Designing a minibinder against bacterial 6,7-dimethyl-8-ribityllumazine synthase

Target sequence: MAKPPPSVLIIEARYYEDISNELARGATEELRLQGIGFERASVLGALEIPVAVSAAVSAGLLGPRARHQGCVALGCVIRGETSHYDIVAGDSARALLDLGVTHSLPVGKGILTVDNRDQAWVRASVDGKNKGRDAARACAGLMELAREFKRKAGR

Starting binder: SFWDDVIEQLWNGYDVEKLIAEVEAYLQELEAEAASDDSGDGAARAQREEDRFKAFMFLTMLRDD

Predicted complex (target, then binder):
């Protein structure tokens, strides 16, 4: 029986729509080039990303034997007019690390944490730093590494 | 367990450089154990490889910050 192709769940916090579009463009273009399938899900803000990851794991949608074997988290947090920047950026990152470790889950993180809109665009732009591509590459690399370690363990 | 301690630090105000160093040291420990392991205990080997994967994944995610 042929092995199913790899697939990732892309979870996007779309508070800044144009930044989110560019991040998703970079990520989906890279996944397509690597032959990795994907589905996209949207949440309101960066703090909701780990909640969505946790829900997907609990539902059996994310995991080594699930529909998606890894996830790509995309979002943007801009330091600015709110004192909550440190909480939003920090807690979303900590929760994703916790989930990745707890579930041995390949996670490619593309949540921009920047001081202003111009910095966000430079990082999202596929003609610039293309951080969406980097998140997809990190996820794909971790998925391949997970398969290699399972093979070495005799799994 | 090591990962329980890492998770506790994550939620109690971790120092990123300290966590990186701790995970790197743990990874070196696992690699040394693997190099000297000639037992036939497949369950222990599987757990060690899973912990090595977690260490690689953890370090990869921190470098994106």
């Amino acid at each position: 029986m042929a092995k199913p192709p790899p697939s990732v769940l892309i979870i996007e916090a779309r508070y800044y729509e144009d930044i989110s579009n560019e991040l998703a463009r970079g990520a989906t273009e890279e996944l397509r080039l690597q032959g990795i399938g994907f589905e996209r899900a949207s949440v309101l803000g960066a703090l909701e990303i780990p909640v969505a990851v946790s829900a997907a794991v609990s539902a059996g949608l994310l995991g080594p034997r699930a529909r998606h074997q890894g996830c790509v988290a995309l979002g943007c947090v801009i330091r600015g007019e709110t004192s909550h920047y440190d909480i939003v950026a920090g807690d979303s990152a900590r929760a994703l690390l916790d989930l990745g470790v707890t579930h041995s889950l390949p996670v490619g993180k593309g949540i921009l944490t920047v001081d202003n809109r111009d910095q966000a665009w430079v990082r999202a732009s596929v003609d610039g730093k293309n951080k969406g591509r980097d998140a997809a590459r990190a996820c794909a690399g971790l998925m391949e590494l997970a398969r290699e370690f399972k093979r070495k363990a005799g799994r | 367990s090591f990962w329980d301690d890492v998770i506790e630090q994550l939620w109690n105000g971790y120092d990123v450089e300290k966590l990186i160093a701790e995970v790197e040291a743990y990874l070196q420990e696992l690699e040394a154990e693997a190099a000297s392991d000639d037992s036939g205990d497949g369950a222990a080997r599987a757990q060690r490889e899973e912990d090595r994967f977690k260490a690689f994944m953890f370090l990869t995610m921190l470098r994106d910050d």

All structures and binding outcomes here come from computation, not from experimental measurement.

Step 1. Replacing two binder residues, F53L and L62H, leaves predicted binding about the same. Leu53 keeps the phenylalanine's contacts with target Leu145, Ala146 and Phe149 but no longer reaches Ser104, Pro106 or Leu142. Binder Met57 trades target Val101 for Ser104 and Leu105, which may compensate. His62 rests on target Leu97, as the leucine does. The starting design remains the current lead.

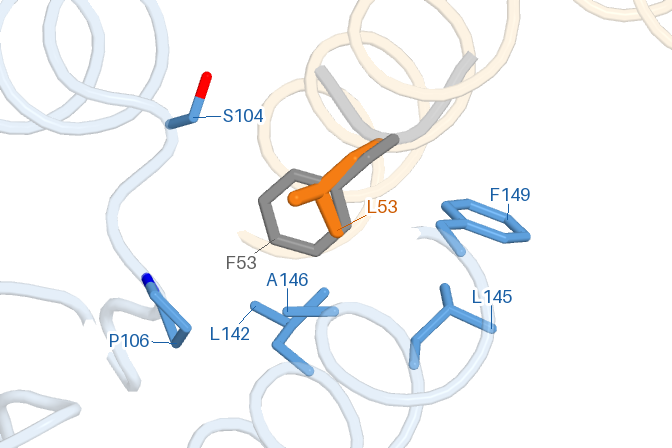
F53L, with the old side chain gray, the new one orange, and target residues including Leu142, Leu145 and Phe149 blue. The close-ups each come from a single predicted structure, whose polar contacts are dashed; the text counts only contacts that most of the models share.

Step 2. R52W with D65Q comes out far behind in the prediction. In the current lead, binder Arg52 lies against target Phe149, and binder Asp65 forms a salt bridge with target Lys109. The variant cannot be placed reliably on the target, so there are no new contacts to explain the loss or assign it to either replacement. Both are dropped.

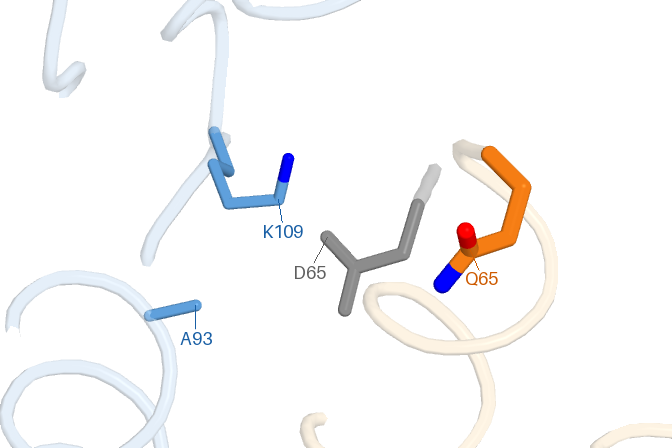
D65Q on the binder, shown with target Ala93 and Lys109.

Step 3. E49Y and F56H bring a large predicted gain. On the binder's third helix, Glu49 reaches only target Ala153, whereas Tyr49 also covers Phe149 and Lys152. An aromatic ring plausibly suits these carbon-rich side chains better than a carboxylate does. His56 keeps the old contacts with target Leu145 and Phe149, while binder Phe53 adds target Leu105 and binder Met61 adds target Lys109. The tyrosine makes the more visible change, but neither replacement is tested alone. This variant becomes the current lead.

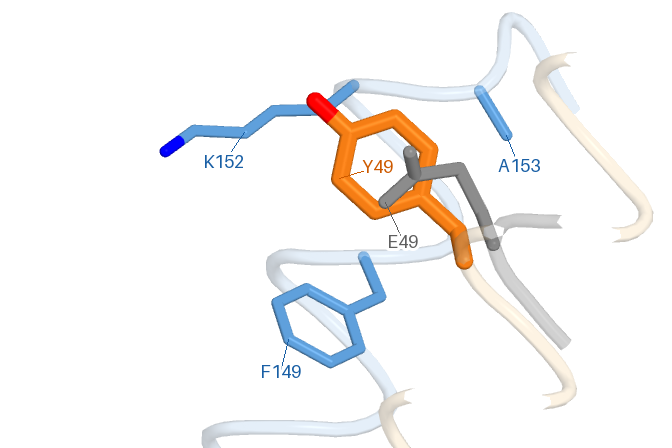
E49Y on the binder, beside target Phe149, Lys152 and Ala153.

Step 4. With H56F and L62F, the binder is predicted to bind much more weakly. Phe56 meets target Leu145 and Phe149 just as the histidine does, and Phe62 adds target Ala93 to its Leu97 contact. Elsewhere, binder Phe53 loses target Leu105 and Leu145, and contacts around target Arg94 rearrange. The ring at 62 may shift the binder's seating, or histidine may be preferred at 56. Neither replacement is kept.

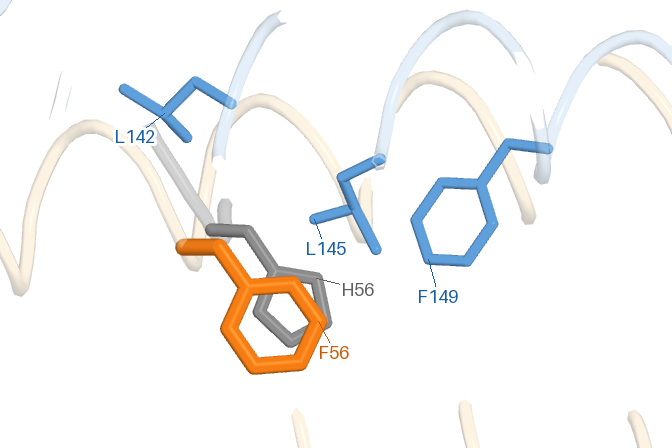
H56F on the binder, with target Leu142, Leu145 and Phe149.

Step 5. The variant carrying R52M and M57V is predicted to bind more tightly. Met52 takes over the arginine's contact with target Phe149, now without a charge. The shorter Val57 keeps target Gly100 and Leu142 and gives up Val101. Binder Lys54 gains hydrogen bonds to target Ser104 and the Thr102 backbone, and binder Arg45 reaches target Ala153. A compact residue opposite the glycine may let the helix settle closer, though either replacement could be responsible. Both pass into the current lead.

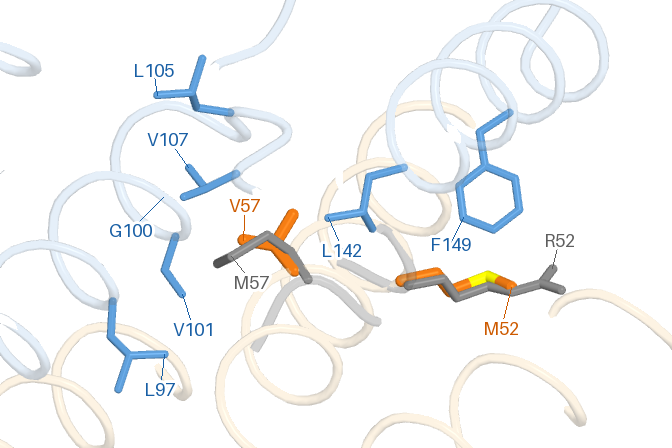
M57V and R52M on the binder, with target residues including Gly100, Val101, Leu142 and Phe149.

Step 6. D4R and M61L make no appreciable difference to the prediction. Position 4, on the binder's first helix, has no lasting contact with the target under either charge. Leu61 loses the methionine's contact with target Leu96 but holds Leu97, Val107 and Lys109, so a shorter hydrophobic side chain seems sufficient. The current lead stands.

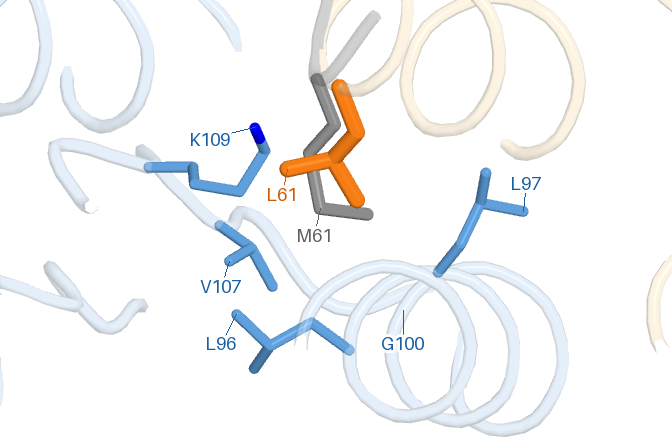
M61L on the binder, near target Leu96, Leu97, Val107 and Lys109.

Step 7. A large predicted loss follows A46W and F53D. Where Ala46 only grazes target Ala153, Trp46 lies against Ala153 and Arg155 and hydrogen-bonds to the Ala153 backbone. Asp53, however, retains only Ala146 and Phe149 of the broad target patch that the phenylalanine covers. Placing a carboxylate on this largely nonpolar surface is the likely cost, although the tryptophan may contribute. The pair is discarded.

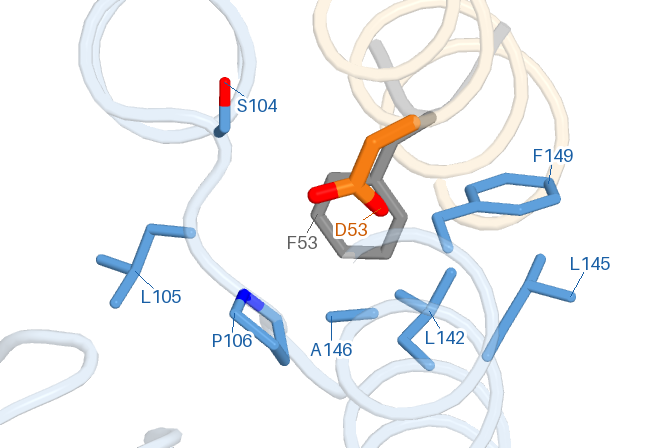
F53D on the binder, with target residues including Pro106, Leu142, Ala146 and Phe149.

Step 8. A46S with L62I comes out level with the current lead in the prediction. Ser46 brushes target Ala153 as lightly as the alanine, and Ile62 stays on target Leu97. The backbone of binder Asp65 gains a hydrogen bond to target Lys131, while binder Met61 loses target Lys109. These conservative replacements appear tolerated but are not carried forward.

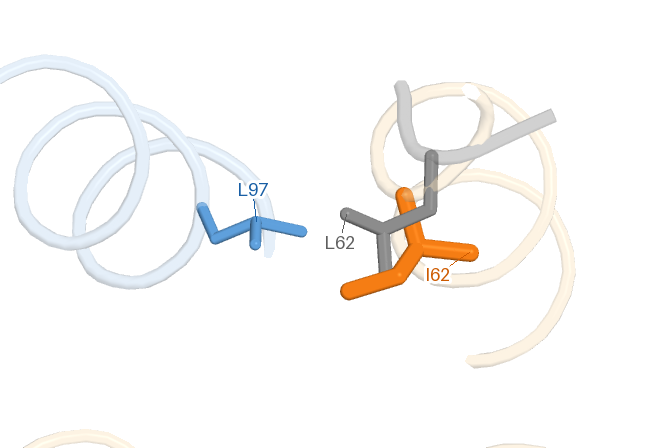
L62I on the binder, next to target Leu97.

Step 9. Predicted binding holds steady under D4R and L10S. Arg4 again finds no stable partner on the target. Leu10 sits against target Arg94 and Leu97, which the small, polar Ser10 scarcely reaches, suggesting that this piece of first-helix packing contributes little. The current lead is unchanged.

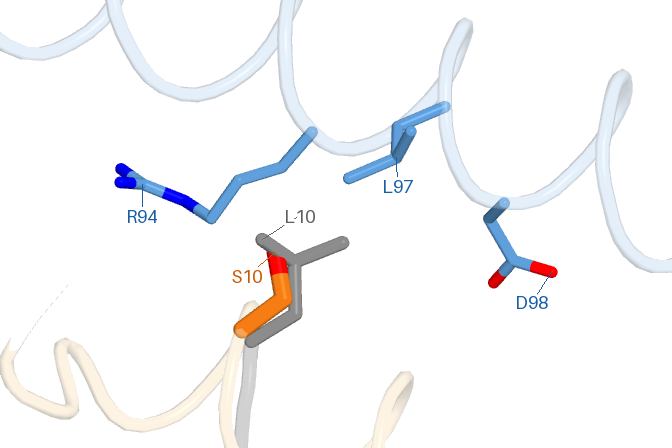
L10S on the binder, opposite target Arg94, Leu97 and Asp98.

Step 10. T60Y and D65S yield neither a predicted gain nor a loss. Thr60 touches target Leu142, while Tyr60 extends instead to Gly108, Lys109 and Ala138 and hydrogen-bonds to the Lys109 backbone. Binder Asp65 no longer has a steady salt bridge in the current lead, so Ser65 has little to give up. The added contacts bring no evident benefit, and neither replacement is adopted.

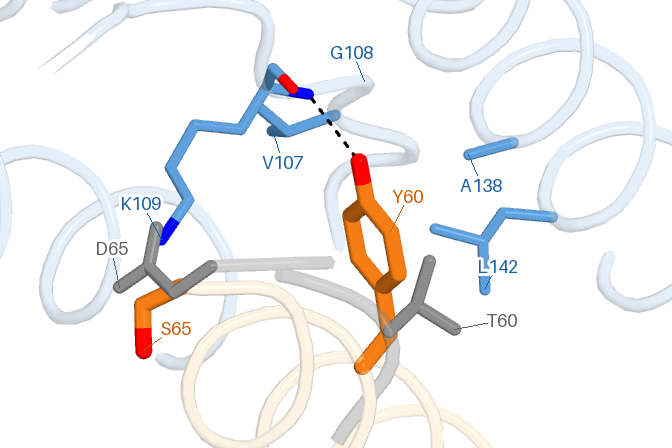
T60Y and D65S on the binder, with target Gly108, Lys109, Ala138 and Leu142.

Step 11. Pairing F58M with T60Y also leaves the prediction about where it is. Met58 keeps target Val101 but loses Leu97. Tyr60 again bonds to the backbone of target Lys109, this time retaining Leu142, while binder Lys54 loses its hydrogen bonds to target Thr102 and Ser104. The new and lost contacts may offset each other. The current lead stays.

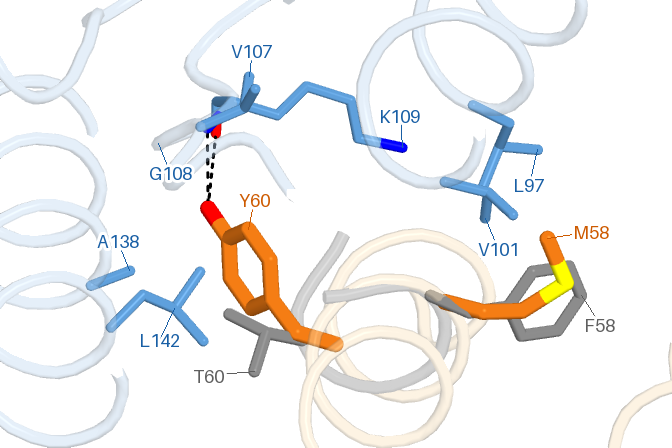
T60Y and F58M on the binder, with target residues including Leu97, Val101, Lys109 and Leu142.

Step 12. L10H and F58K put the design far behind in the prediction. His10 loses the leucine's hold on target Arg94 and Leu97, and neighboring binder residues Ile7 and Trp11 shed contacts too. Lys58 still lies on target Leu97 and Val101 but brings a charge to their nonpolar side chains. Since serine is tolerated at 10 and methionine at 58, the cause is more plausibly that charge, or a poorly fitting histidine, than simple removal of the original residues. Both are rejected.

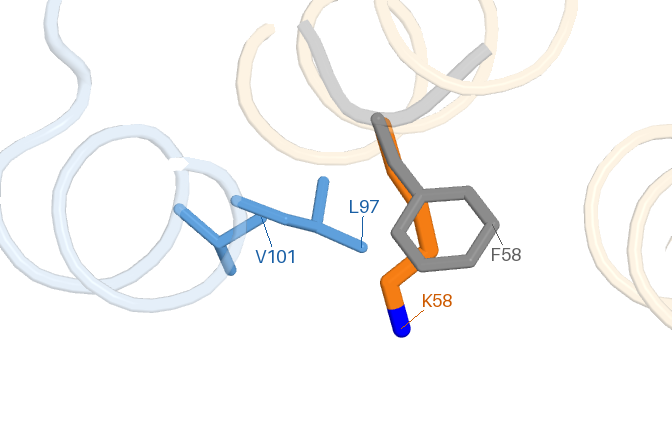
F58K on the binder, beside target Leu97 and Val101.

Step 13. W11M together with Y49E gives a large predicted loss. Met11 touches target Arg94 and Asp98 but lacks the indole NH that hydrogen-bonds to Asp98, and it misses Ala95. Glu49 only skims target Phe149, Lys152 and Ala153, which the tyrosine covers. This agrees with step 3 in suggesting a role for Tyr49, but two separate parts of the interface change at once. The current lead keeps both aromatic residues.

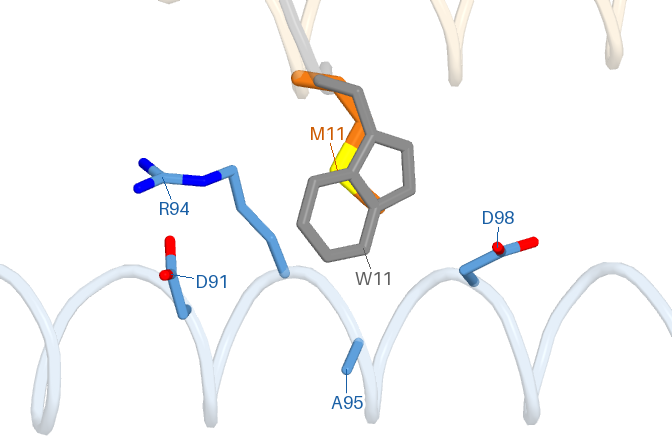
W11M on the binder, with target Asp91, Arg94, Ala95 and Asp98.

Step 14. The prediction is essentially unmoved by K54T and D64Q. Thr54 keeps the contact with target Val101 and a hydrogen bond to Ser104, but not the lysine's bonds to the Val101 and Thr102 backbone. Asp64 only grazes target Lys131, whereas Gln64 leans on Lys109 and bonds to its backbone, perhaps making up the difference. Neither is taken forward.

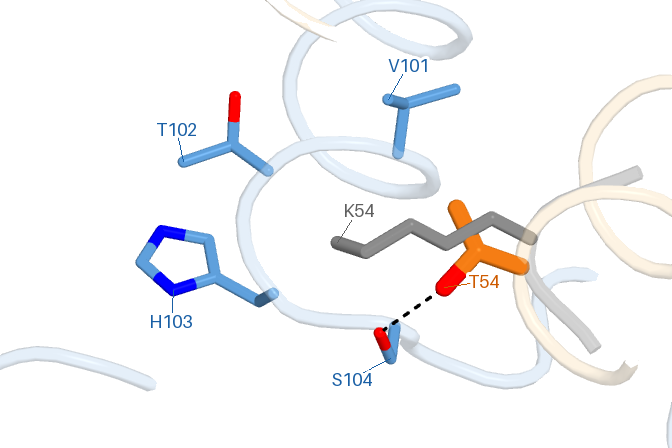
K54T on the binder, alongside target Val101, Thr102, His103 and Ser104.

Step 15. With R45E and M52F, the design is predicted to bind more weakly. Glu45 gives up the arginine's contact with target Ala153 and makes only glancing contact with Lys152, forming no salt bridge. Phe52 meets target Phe149 as the methionine does. Lost packing at 45 or a rigid ring at 52 could be responsible, and the contacts do not settle which. The current lead is retained.

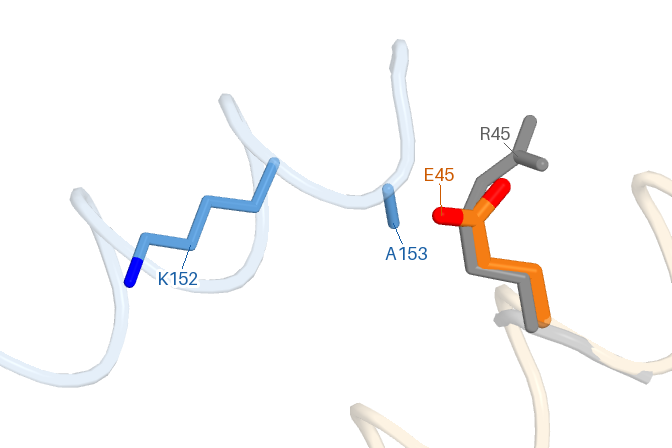
R45E on the binder, near target Lys152 and Ala153.

Step 16. M52I and F53S come out behind in the prediction. Ile52 preserves the contact with target Phe149. Ser53 also touches Phe149, but it loses the rest of the target patch, including Pro106, Leu142 and Leu145. Leaving that hydrophobic surface uncovered is the likelier explanation, though a cost from the branched isoleucine is not excluded. Both are set aside.

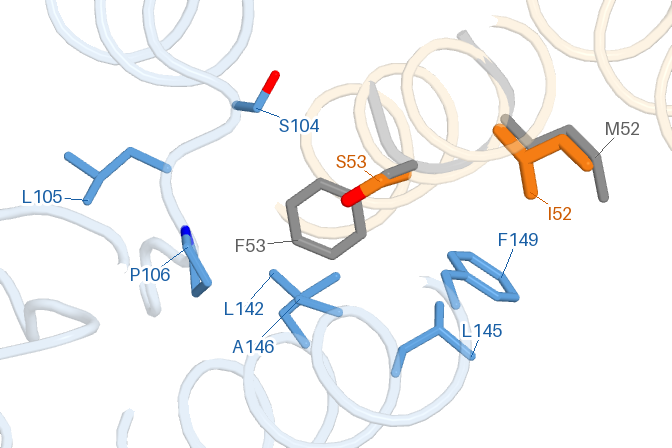
F53S and M52I on the binder, with target residues including Pro106, Leu142, Leu145 and Phe149.

Step 17. F58L plus T60I roughly matches the current lead in predicted binding. Leu58, like the earlier methionine, holds target Val101 and releases Leu97. Ile60 takes the threonine's place on target Leu142. Binder Lys54 again loses its hydrogen bonds to target Thr102 and Ser104, suggesting that they are dispensable. Neither replacement is kept.

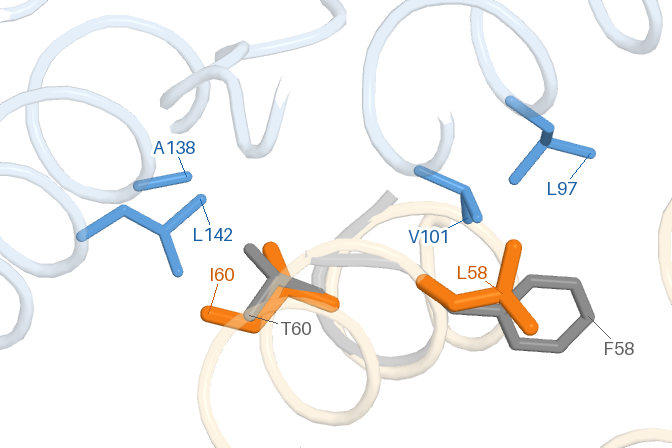
F58L and T60I on the binder, with target Leu97, Val101, Ala138 and Leu142.

Step 18. For F53D with F58Y, the predicted loss is large. Asp53 once more reaches only target Ala146 and Phe149, while Tyr58 preserves the contacts with target Leu97 and Val101. Binder Glu50 and Lys54 lose hydrogen bonds to the target as well. A second large loss with a different partner replacement points toward the aspartate, without isolating it. The current lead does not change.

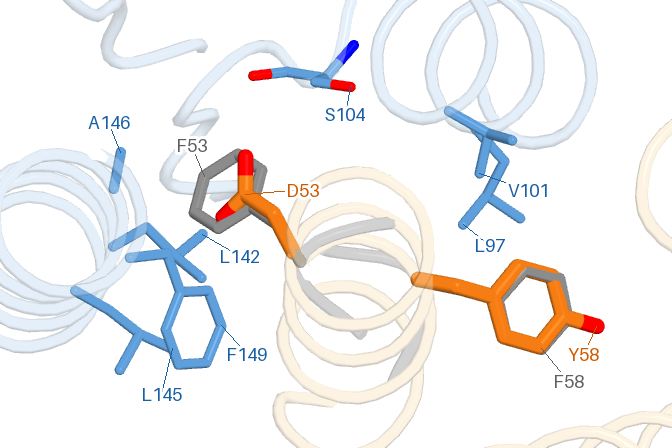
F53D and F58Y on the binder, with target residues including Leu97, Val101, Ala146 and Phe149.

Step 19. W3F and M61L are about neutral in the prediction. Phe3 rests on target Val101 as the tryptophan does, so the smaller ring appears adequate. Leu61 repeats its behavior from step 6, losing target Leu96 and keeping Leu97, Val107 and Lys109. The current lead remains in place.

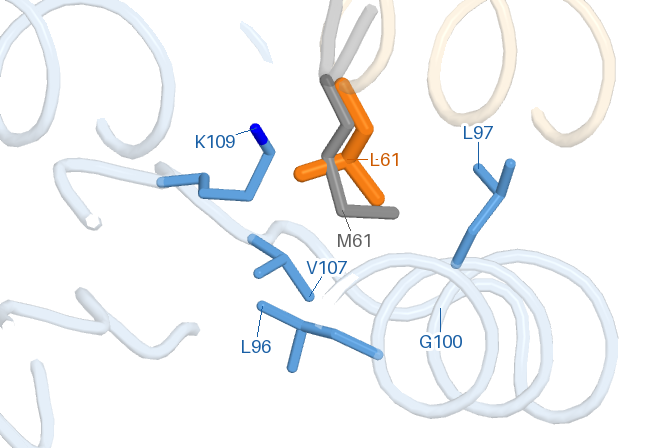
M61L on the binder, among target Leu96, Leu97, Gly100, Val107 and Lys109.

The best design overall is the one from step 5. It carries E49Y, R52M, F56H and M57V, has a confidently modelled interface, and is predicted to bind much more tightly than the starting binder.

Final binder: SFWDDVIEQLWNGYDVEKLIAEVEAYLQELEAEAASDDSGDGAARAQRYEDMFKAHVFLTMLRDD

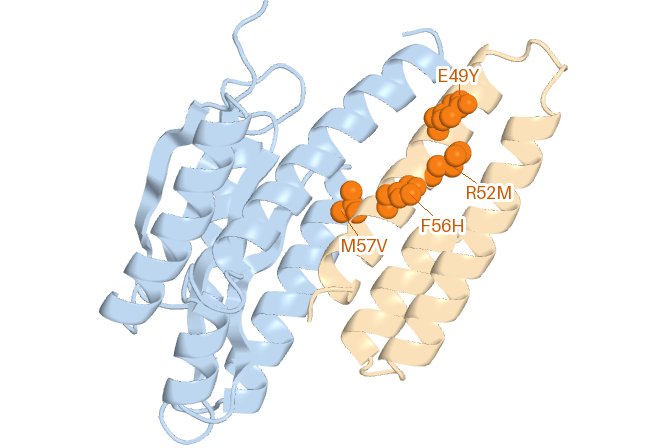
The final complex, with the target pale blue, the binder pale orange, and side chains that differ from the start as orange spheres.

Against this target, the predictions favor a helix that lays nonpolar side chains across target Leu97, Val101, Leu142, Leu145 and Phe149. The best-supported preference is for a sizeable hydrophobic residue at binder position 53, where phenylalanine covers the most surface and leucine is tolerated. Position 58 likewise suits phenylalanine, leucine or methionine. The predicted gains come as pairs on the binder: Tyr49 with His56, both touching target Phe149, and a flexible, uncharged Met52 with a compact Val57. On the first helix, Trp11 and its hydrogen bond to target Asp98 look worth preserving, although its contribution is not separated from that of binder Tyr49.

The predictions are indifferent to the replacements tried at binder positions 3, 4, 54, 60, 61 and 64, and extra hydrogen bonds to target Lys109 bring no net gain. They disfavor designs with aspartate or serine at binder position 53 or lysine at 58 and, less certainly, those with an aromatic residue at 52 or phenylalanine at 62. Above all, they favor keeping the target's hydrophobic patch covered and keeping charge out of its center.